Antibody designs against a bacterial phage ABA sandwich domain-containing protein

Target sequence: MHPEIRKILSQKDIEWYGDLEDDCSARWAGLILRAEMMDDDRWWWAVSDAKNDLLEIDSSNNHDLICKTATSARTRAETAAKEYIHSFLGL

Starting Fv, with heavy chain (HC) and light chain (LC) each numbered sequentially: VH: QVQLVQSGGEVKKPGASVKVSCKASGYISIHRGFSWVRQAPGQGLEWMGWIIRVLDKTKYAQKVQGRVSMTIDTHTSTANMELRSLRSDDTAVYYCAKDIWLRLPDNIIMQTFVWGQGTTVTVSS VL: DVVMTQSPLSLPVTLGQPASISCRSSQSLVHSYGNIWLSWFQQRPGQSPRRLIYKASILMSGVPDRFSGSGSGTDFTLKISRVEAEDVGVYYCMQELQTPLTFGGGTKVEIK

Computed backbone of the complex, before any changes:
Amino acid sequence: MHPEIRKILSQKDIEWYGDLEDDCSARWAGLILRAEMMDDDRWWWAVSDAKNDLLEIDSSNNHDLICKTATSARTRAETAAKEYIHSFLGL
Amino acid sequence: QVQLVQSGGEVKKPGASVKVSCKASGYISIHRGFSWVRQAPGQGLEWMGWIIRVLDKTKYAQKVQGRVSMTIDTHTSTANMELRSLRSDDTAVYYCAKDIWLRLPDNIIMQTFVWGQGTTVTVSS
Amino acid sequence: DVVMTQSPLSLPVTLGQPASISCRSSQSLVHSYGNIWLSWFQQRPGQSPRRLIYKASILMSGVPDRFSGSGSGTDFTLKISRVEAEDVGVYYCMQELQTPLTFGGGTKVEIK
């Protein structure tokens, strides 16, 4: 495991900024995480590569589960981001 | 949910310019996109363009290319659209919309979920 | 440009009866992971457009389940299983896959 990746993955909290109940984002491990309200009971999330013109890595559009809360959207974005970084461990 | 409130209706003469503002009631992320859509009287909807500030990118419909400018002022949480060299066929209701966007390798997906109330622009001599 | 063609242009319907609106795109709206970048909007008289459906078939919050969307590729349908008075207005499909973003010409639903 690359030491920089191991250090990043050991961090417990991804820090989100903006309006956590409408439109928020985080910068973590060279990624941009977004969680955005579409409507009541409808949340959207994405993970983008900040070092590659914000190219999409994953988003809620690619999954069947509908996120109904802000917390769910942020949690799903964090999971997708961590899984992406973990892929550099040569699984 | 954040609301979008647009500036009031305007009457303009051919050759003038109009600036329509779209103010959000709360926080707008730098990662947010905005679209502008217009509707001439008795007609359908016509997309005019979008702006994504974090990418420093705009895209305009061919019909208005060269006459339109779109900006976002993060200090005031306001998106603006300016249309210059007005013609009578620019008479329409102008809508702003707050967009969710995704960058794919070959394009940008843009979805308009929150719309402003519309601004009527009348161009007459 | 992706051309969006709606039919019918006018749809008079009896209260409580079904309504069906067709939308055809000039090219496929399917992209990554099978996502379908087609939306449906409703515009009630004198109001701003309101999104009803995104990704061809997913209802927005608060949209009654008498509305449904279907289709893939280039052929799409919006259905209202039982039309109510509040459903009067113009319905638009919209492709969101590429710029310029384009709308269908609209279908005016009215009670006969």

Every structure and binding effect here is computed, and none is measured.

We begin with HC K98L and L104M, for which the predicted change in binding is essentially none. Leucine gives up the salt bridge from HC K98 to target D22, while methionine still rests against target E56. That bridge looks dispensable here, but the starting design remains the incumbent.

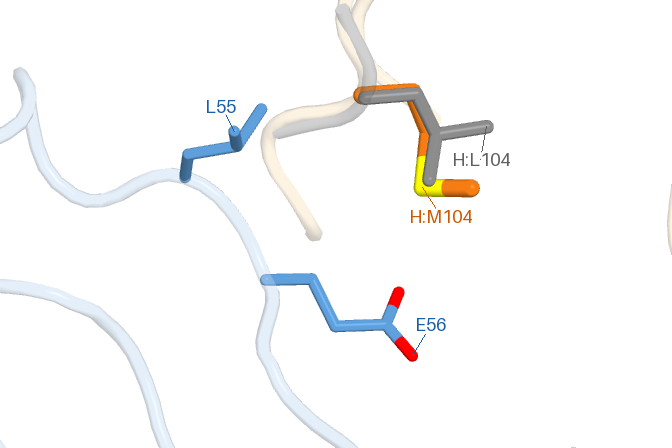
HC L104M beside target L55 and E56, with the old side chain gray, the new one orange and the target blue. Only one of the repeated predictions is pictured each time, with dashes for its possible hydrogen bonds; some don't hold up in repeat predictions, and the text doesn't count them.

Swapping in HC Y27T, LC Y54G and LC K55N is expected to leave a far weaker binder. The tyrosines covered target G18, D19, D23 and M38, and the lysine hydrogen-bonded to the backbone of target N61. Shrinking them all may remove too much support, though no reliable pose emerges to check.

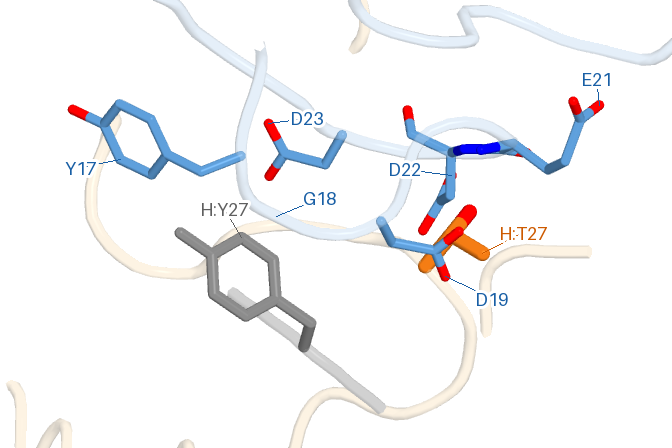
HC Y27T, laid onto the earlier pose, near target G18, D19 and D23.

As a result of HC W101P and R103Q, predicted affinity decreases. Proline keeps the backbone hydrogen bond to target R34 but loses the tryptophan's packing against it. Glutamine gives up a salt bridge to target D53 and settles against target L54 and L55. Either loss could matter.

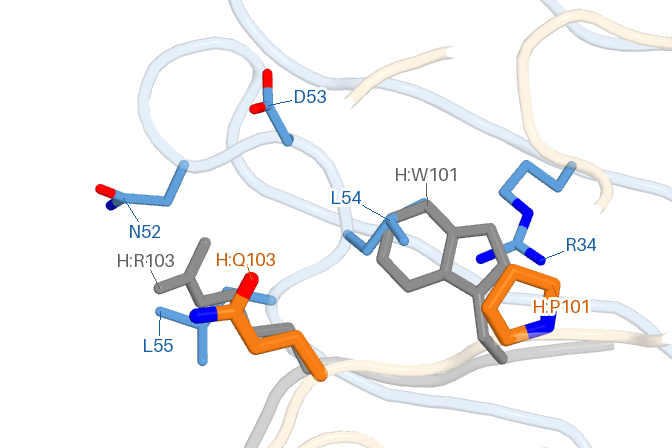
HC W101P and R103Q with target R34, D53, L54 and L55.

With HC V54G, HC F113A and LC N35R, the modelled complex seems far more loosely bound, and its pose is uncertain. The valine and phenylalanine covered target L54 and M38, and the asparagine hydrogen-bonded to target N61 and N62. Lost hydrophobic cover or a crowded arginine could be responsible.

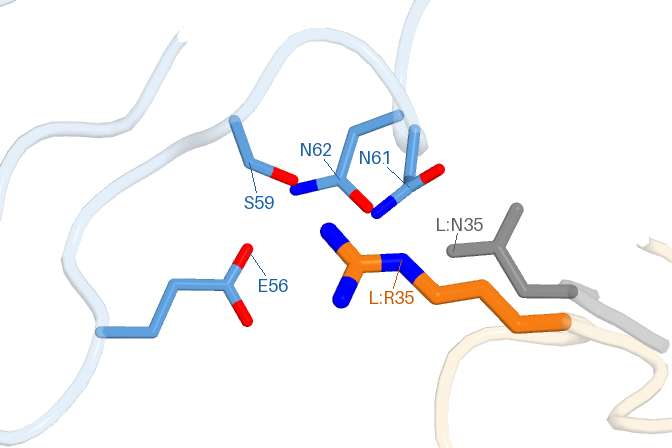
LC N35R, laid onto the earlier pose, near target N61 and N62.

For HC R103Q with LC Y33K, the predicted change is an increase in binding. Glutamine lies along target D53, L54 and L55 and keeps the backbone bond to target E56, while HC K57 takes over the salt bridge to target D53. The new LC lysine touches target N62, as tyrosine did. Both mutations enter the incumbent. Since R103Q also appeared in a losing design, its partners evidently matter.

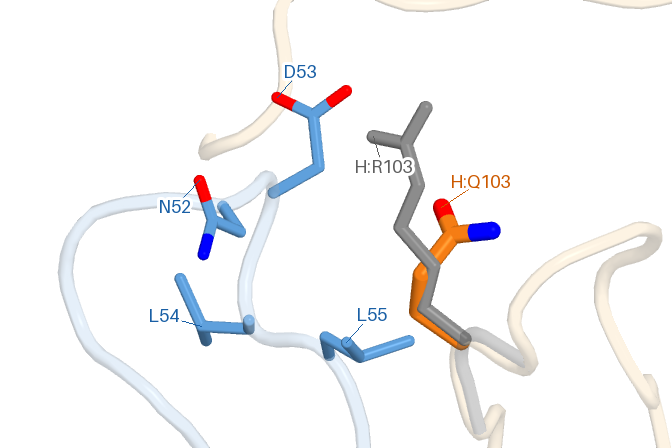
HC R103Q beside target N52, D53, L54 and L55.

Swapping in HC P105V and LC Y54W should, by prediction, weaken binding. Valine hardly reaches target L55, where proline sat snugly, and tryptophan simply keeps the contact with target M38. Proline's ring may also help shape CDR-H3.

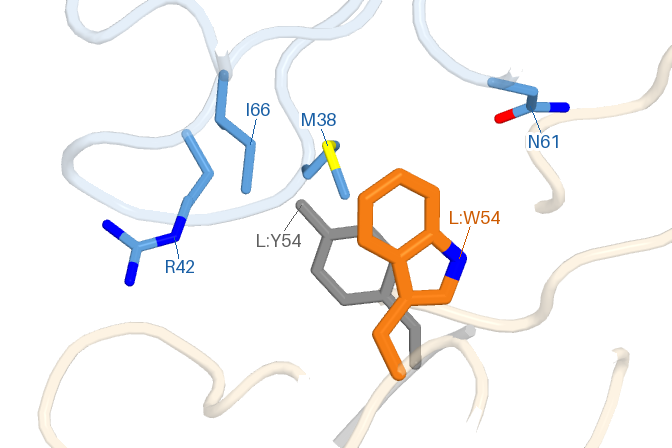
LC Y54W among target M38, R42, N61 and I66.

As a result of HC H31Y, R53L and Q111E, computed affinity increases. Histidine hydrogen-bonded to target S25 and touched I32 and R34. Tyrosine covers those residues, extends to target L54 and hydrogen-bonds to target R27. HC 53 makes no lasting contact, and HC 111 only grazes target N61, before and after. The tyrosine is the most visible explanation, though it is not isolated, and all three mutations join the incumbent.

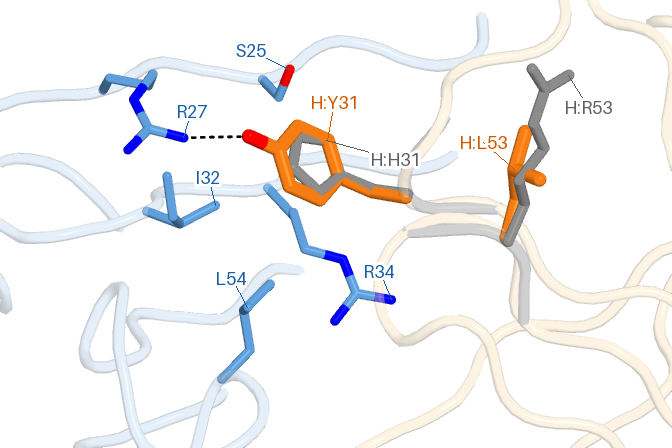
HC H31Y and R53L with target S25, R27, I32, R34 and L54.

With HC V54Y and LC S61N, the modelled complex seems about as tightly bound. Tyrosine makes fuller contact with target L54. Asparagine trades serine's hydrogen bonds to target D39 and D41 for one to the D40 backbone. The rearrangement brings no clear gain, so the incumbent stays.

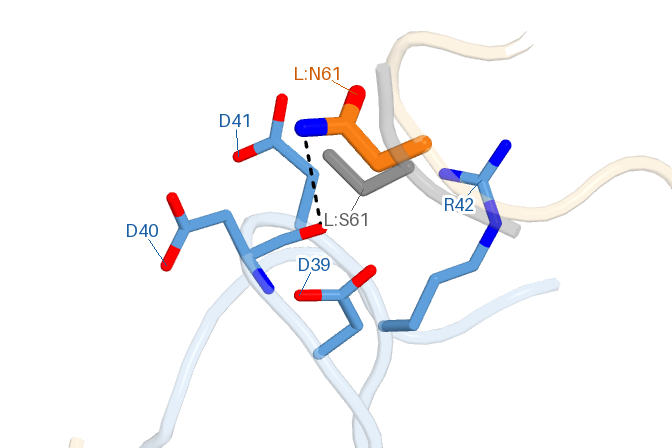
LC S61N beside target D39, D40, D41 and R42.

For HC Y27F, V54L and L104F, the forecast is a decrease in binding. Without its hydroxyl, the ring at HC 27 keeps target G18 but loses D19. The new leucine meets target L54, and HC F104 stays on target E56. The bridge from HC K57 to target D53 also disappears, perhaps outweighing the added packing.

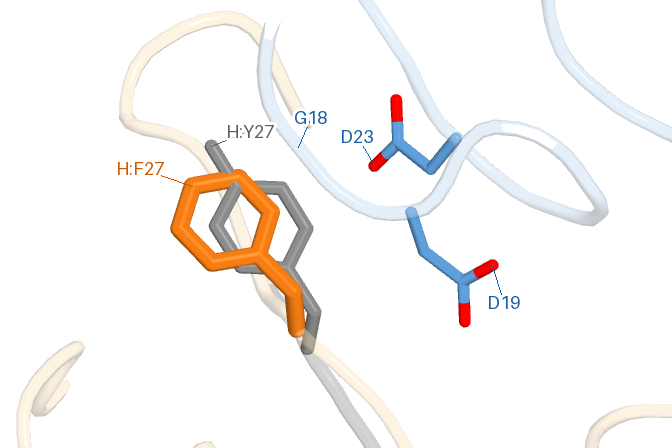
HC Y27F near target G18, D19 and D23.

Swapping in HC Y27A and Q103S gives a weaker predicted binder. Alanine no longer reaches target G18 or D19. Serine hydrogen-bonds to the backbone of target D53 but abandons glutamine's packing along that loop. Both side chains are plausibly too short.

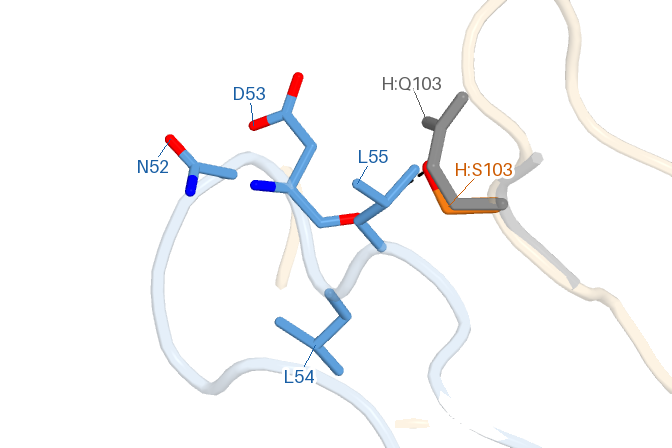
HC Q103S beside target D53, L54 and L55.

As a result of HC L55N and LC W37L, expected affinity decreases. The old leucine leaned on target D53 and the tryptophan on target N61, and their replacements only brush those partners. LC K55 also loses its bond to the target N61 backbone. Even these polar residues seem to benefit from nonpolar cover.

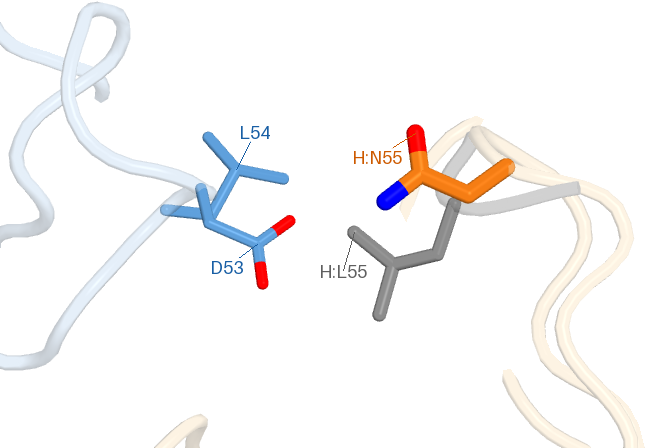
HC L55N beside target D53 and L54.

With HC Y31N and LC N35L, the predicted complex seems looser. The small asparagine hydrogen-bonds to target S25 but gives up the tyrosine's broad packing and its bond to target R27. Leucine touches target N61, yet its side chain cannot replace the hydrogen bonds to N61 and N62. The HC K57 bridge goes too.

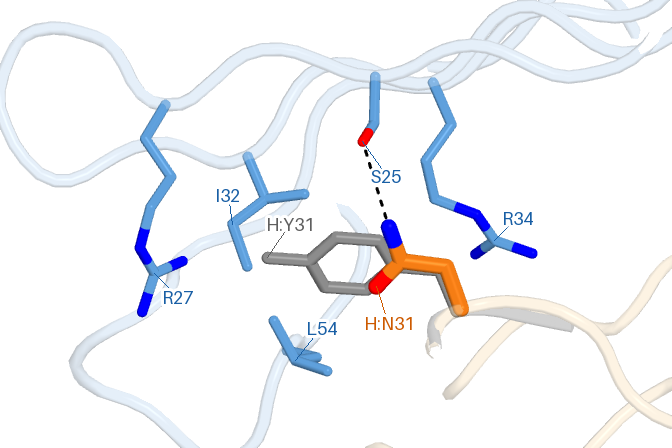
HC Y31N with target S25, R27, I32, R34 and L54.

For HC Y31F, HC Q103R and LC K33Y, the computed change is a decrease in binding. Phenylalanine loses both the bond to target R27 and the packing on R34. The other mutations restore starting residues: arginine reclaims target D53 while HC K57 lets go, and tyrosine returns to target N62. We cannot apportion the loss.

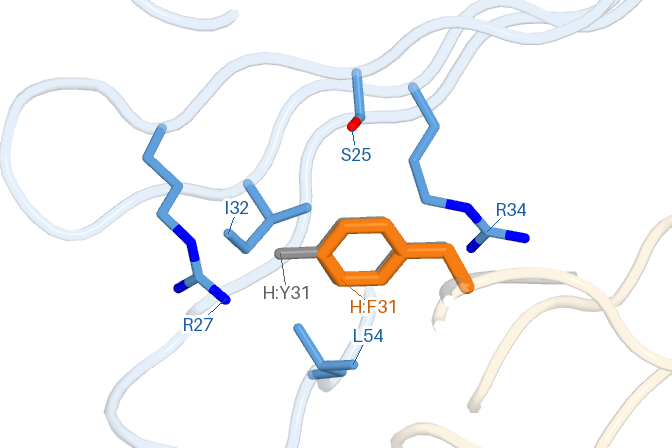
HC Y31F with target S25, R27, I32, R34 and L54.

Swapping in HC Q103Y and LC I58V is predicted to weaken the binder. Tyrosine keeps glutamine's contacts with target D53 through E56, and valine, like isoleucine, only skims target I66. LC S61 loses a hydrogen bond to target D41, but the contacts explain little here.

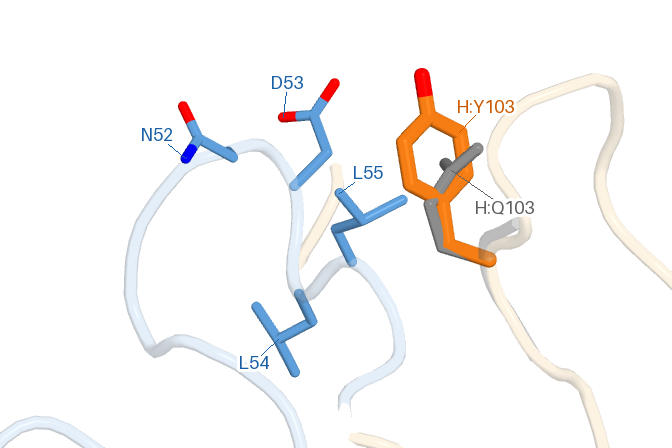
HC Q103Y beside target D53, L54 and L55.

As a result of HC Y31F and I100Y, modelled affinity falls. This time phenylalanine keeps all the ring's packing, though it cannot bond to target R27. HC Y100 retains target E36, M38 and W44 and adds hydrogen bonds to the M37 and M38 backbone. The missing hydroxyl at HC 31, or the HC K57 bridge that breaks again, may outweigh those gains.

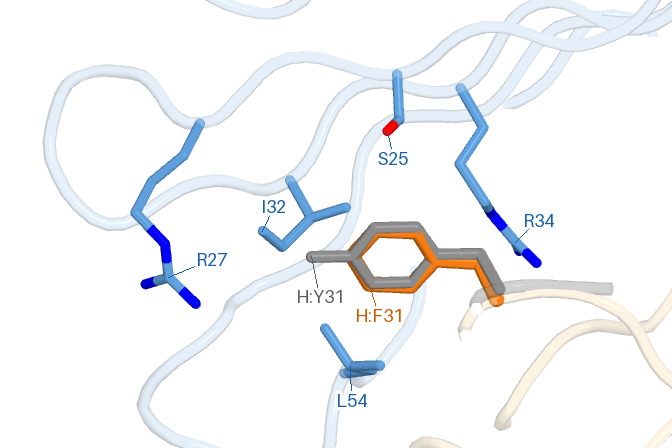
HC Y31F near target S25, R27, I32, R34 and L54.

With HC R32Y and K57L, the computed complex seems far more loosely bound and has no dependable pose. Arginine paired with target D23 and E36, and lysine with target D53. Neutral replacements cannot form those salt bridges, a likely cost on such an acidic surface.

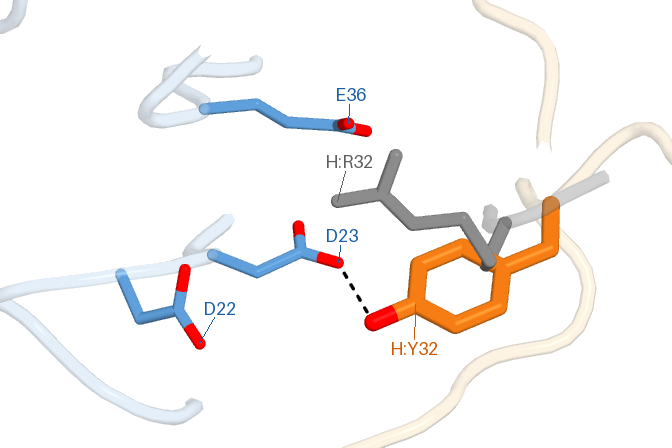
HC R32Y near target D22, D23 and E36.

For HC S29N, HC Q103L and LC K33L, the prediction is a large decrease in binding. Asparagine gains a hydrogen bond to target D23, HC L103 keeps glutamine's contacts, and LC L33 remains peripheral near target E56 and N62. The HC K57 bridge is lost, as is the contact between HC Y27 and target D19, but the size of the drop is not well explained.

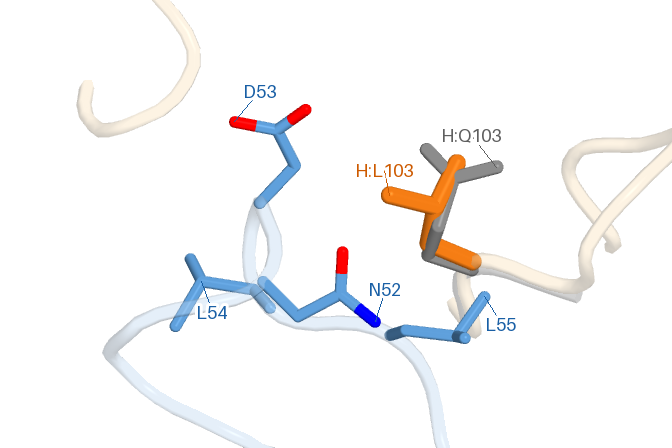
HC Q103L beside target D53, L54 and L55.

Swapping in HC L104N and E111S is expected to leave a weaker binder. Asparagine pulls back from target E56, where leucine packed, and serine loses even the faint contact with target N61. Since methionine was tolerated at HC 104, losing a long nonpolar side chain is a reasonable suspect.

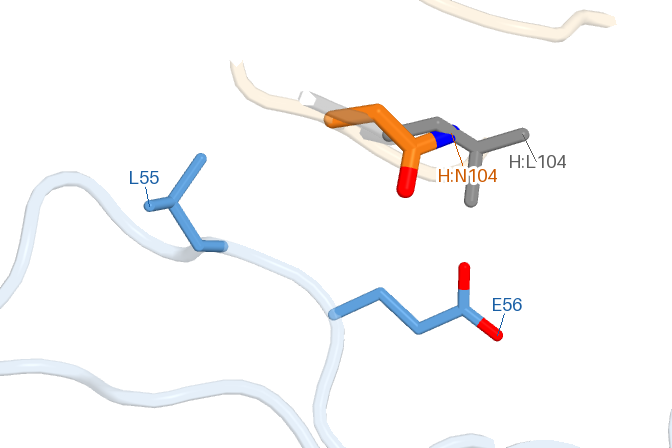
HC L104N beside target L55 and E56.

The best design overall is therefore the incumbent carrying HC H31Y, R53L, R103Q and Q111E with LC Y33K. It has a confidently modelled interface and is predicted to bind better than the start.

Final sequence: VH: QVQLVQSGGEVKKPGASVKVSCKASGYISIYRGFSWVRQAPGQGLEWMGWIILVLDKTKYAQKVQGRVSMTIDTHTSTANMELRSLRSDDTAVYYCAKDIWLQLPDNIIMETFVWGQGTTVTVSS VL: DVVMTQSPLSLPVTLGQPASISCRSSQSLVHSKGNIWLSWFQQRPGQSPRRLIYKASILMSGVPDRFSGSGSGTDFTLKISRVEAEDVGVYYCMQELQTPLTFGGGTKVEIK

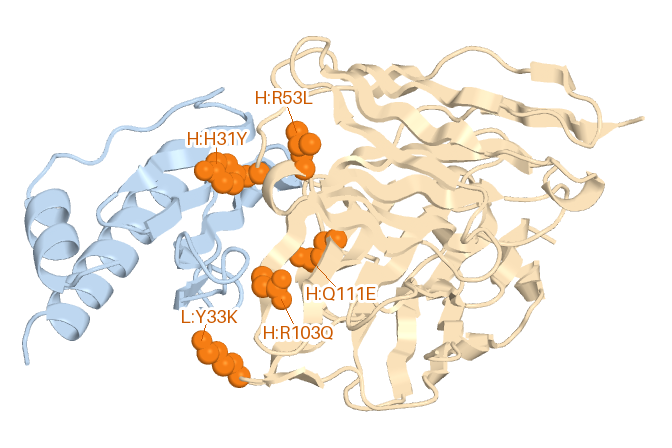
The final complex, with the target pale blue, the binder pale orange and side chains that differ from the start as orange spheres.

So what does this target want? Mutations came in groups, so these preferences are inferences. The predictions favor positive charge at HC 32, facing target D23 and E36, and at HC 57, facing target D53, while the bridge from HC K98 seems less important. They favor tyrosine at HC 31, with its ring over target I32 and R34 and its hydroxyl available to R27, and tyrosine at HC 27 against target G18 and D19.

In CDR-H3, they favor tryptophan at HC 101, glutamine at 103, leucine or methionine at 104 and proline at 105, lining the target loop from D53 to E56. Around target N61 and N62, they favor hydrogen bonding from LC N35 and K55 with cover from LC W37, and at target M38 the rings of HC F113 and LC Y54. They argue against shrinking these aromatics, neutralizing HC R32 and K57, or adding local contacts at the expense of the HC K57 bridge.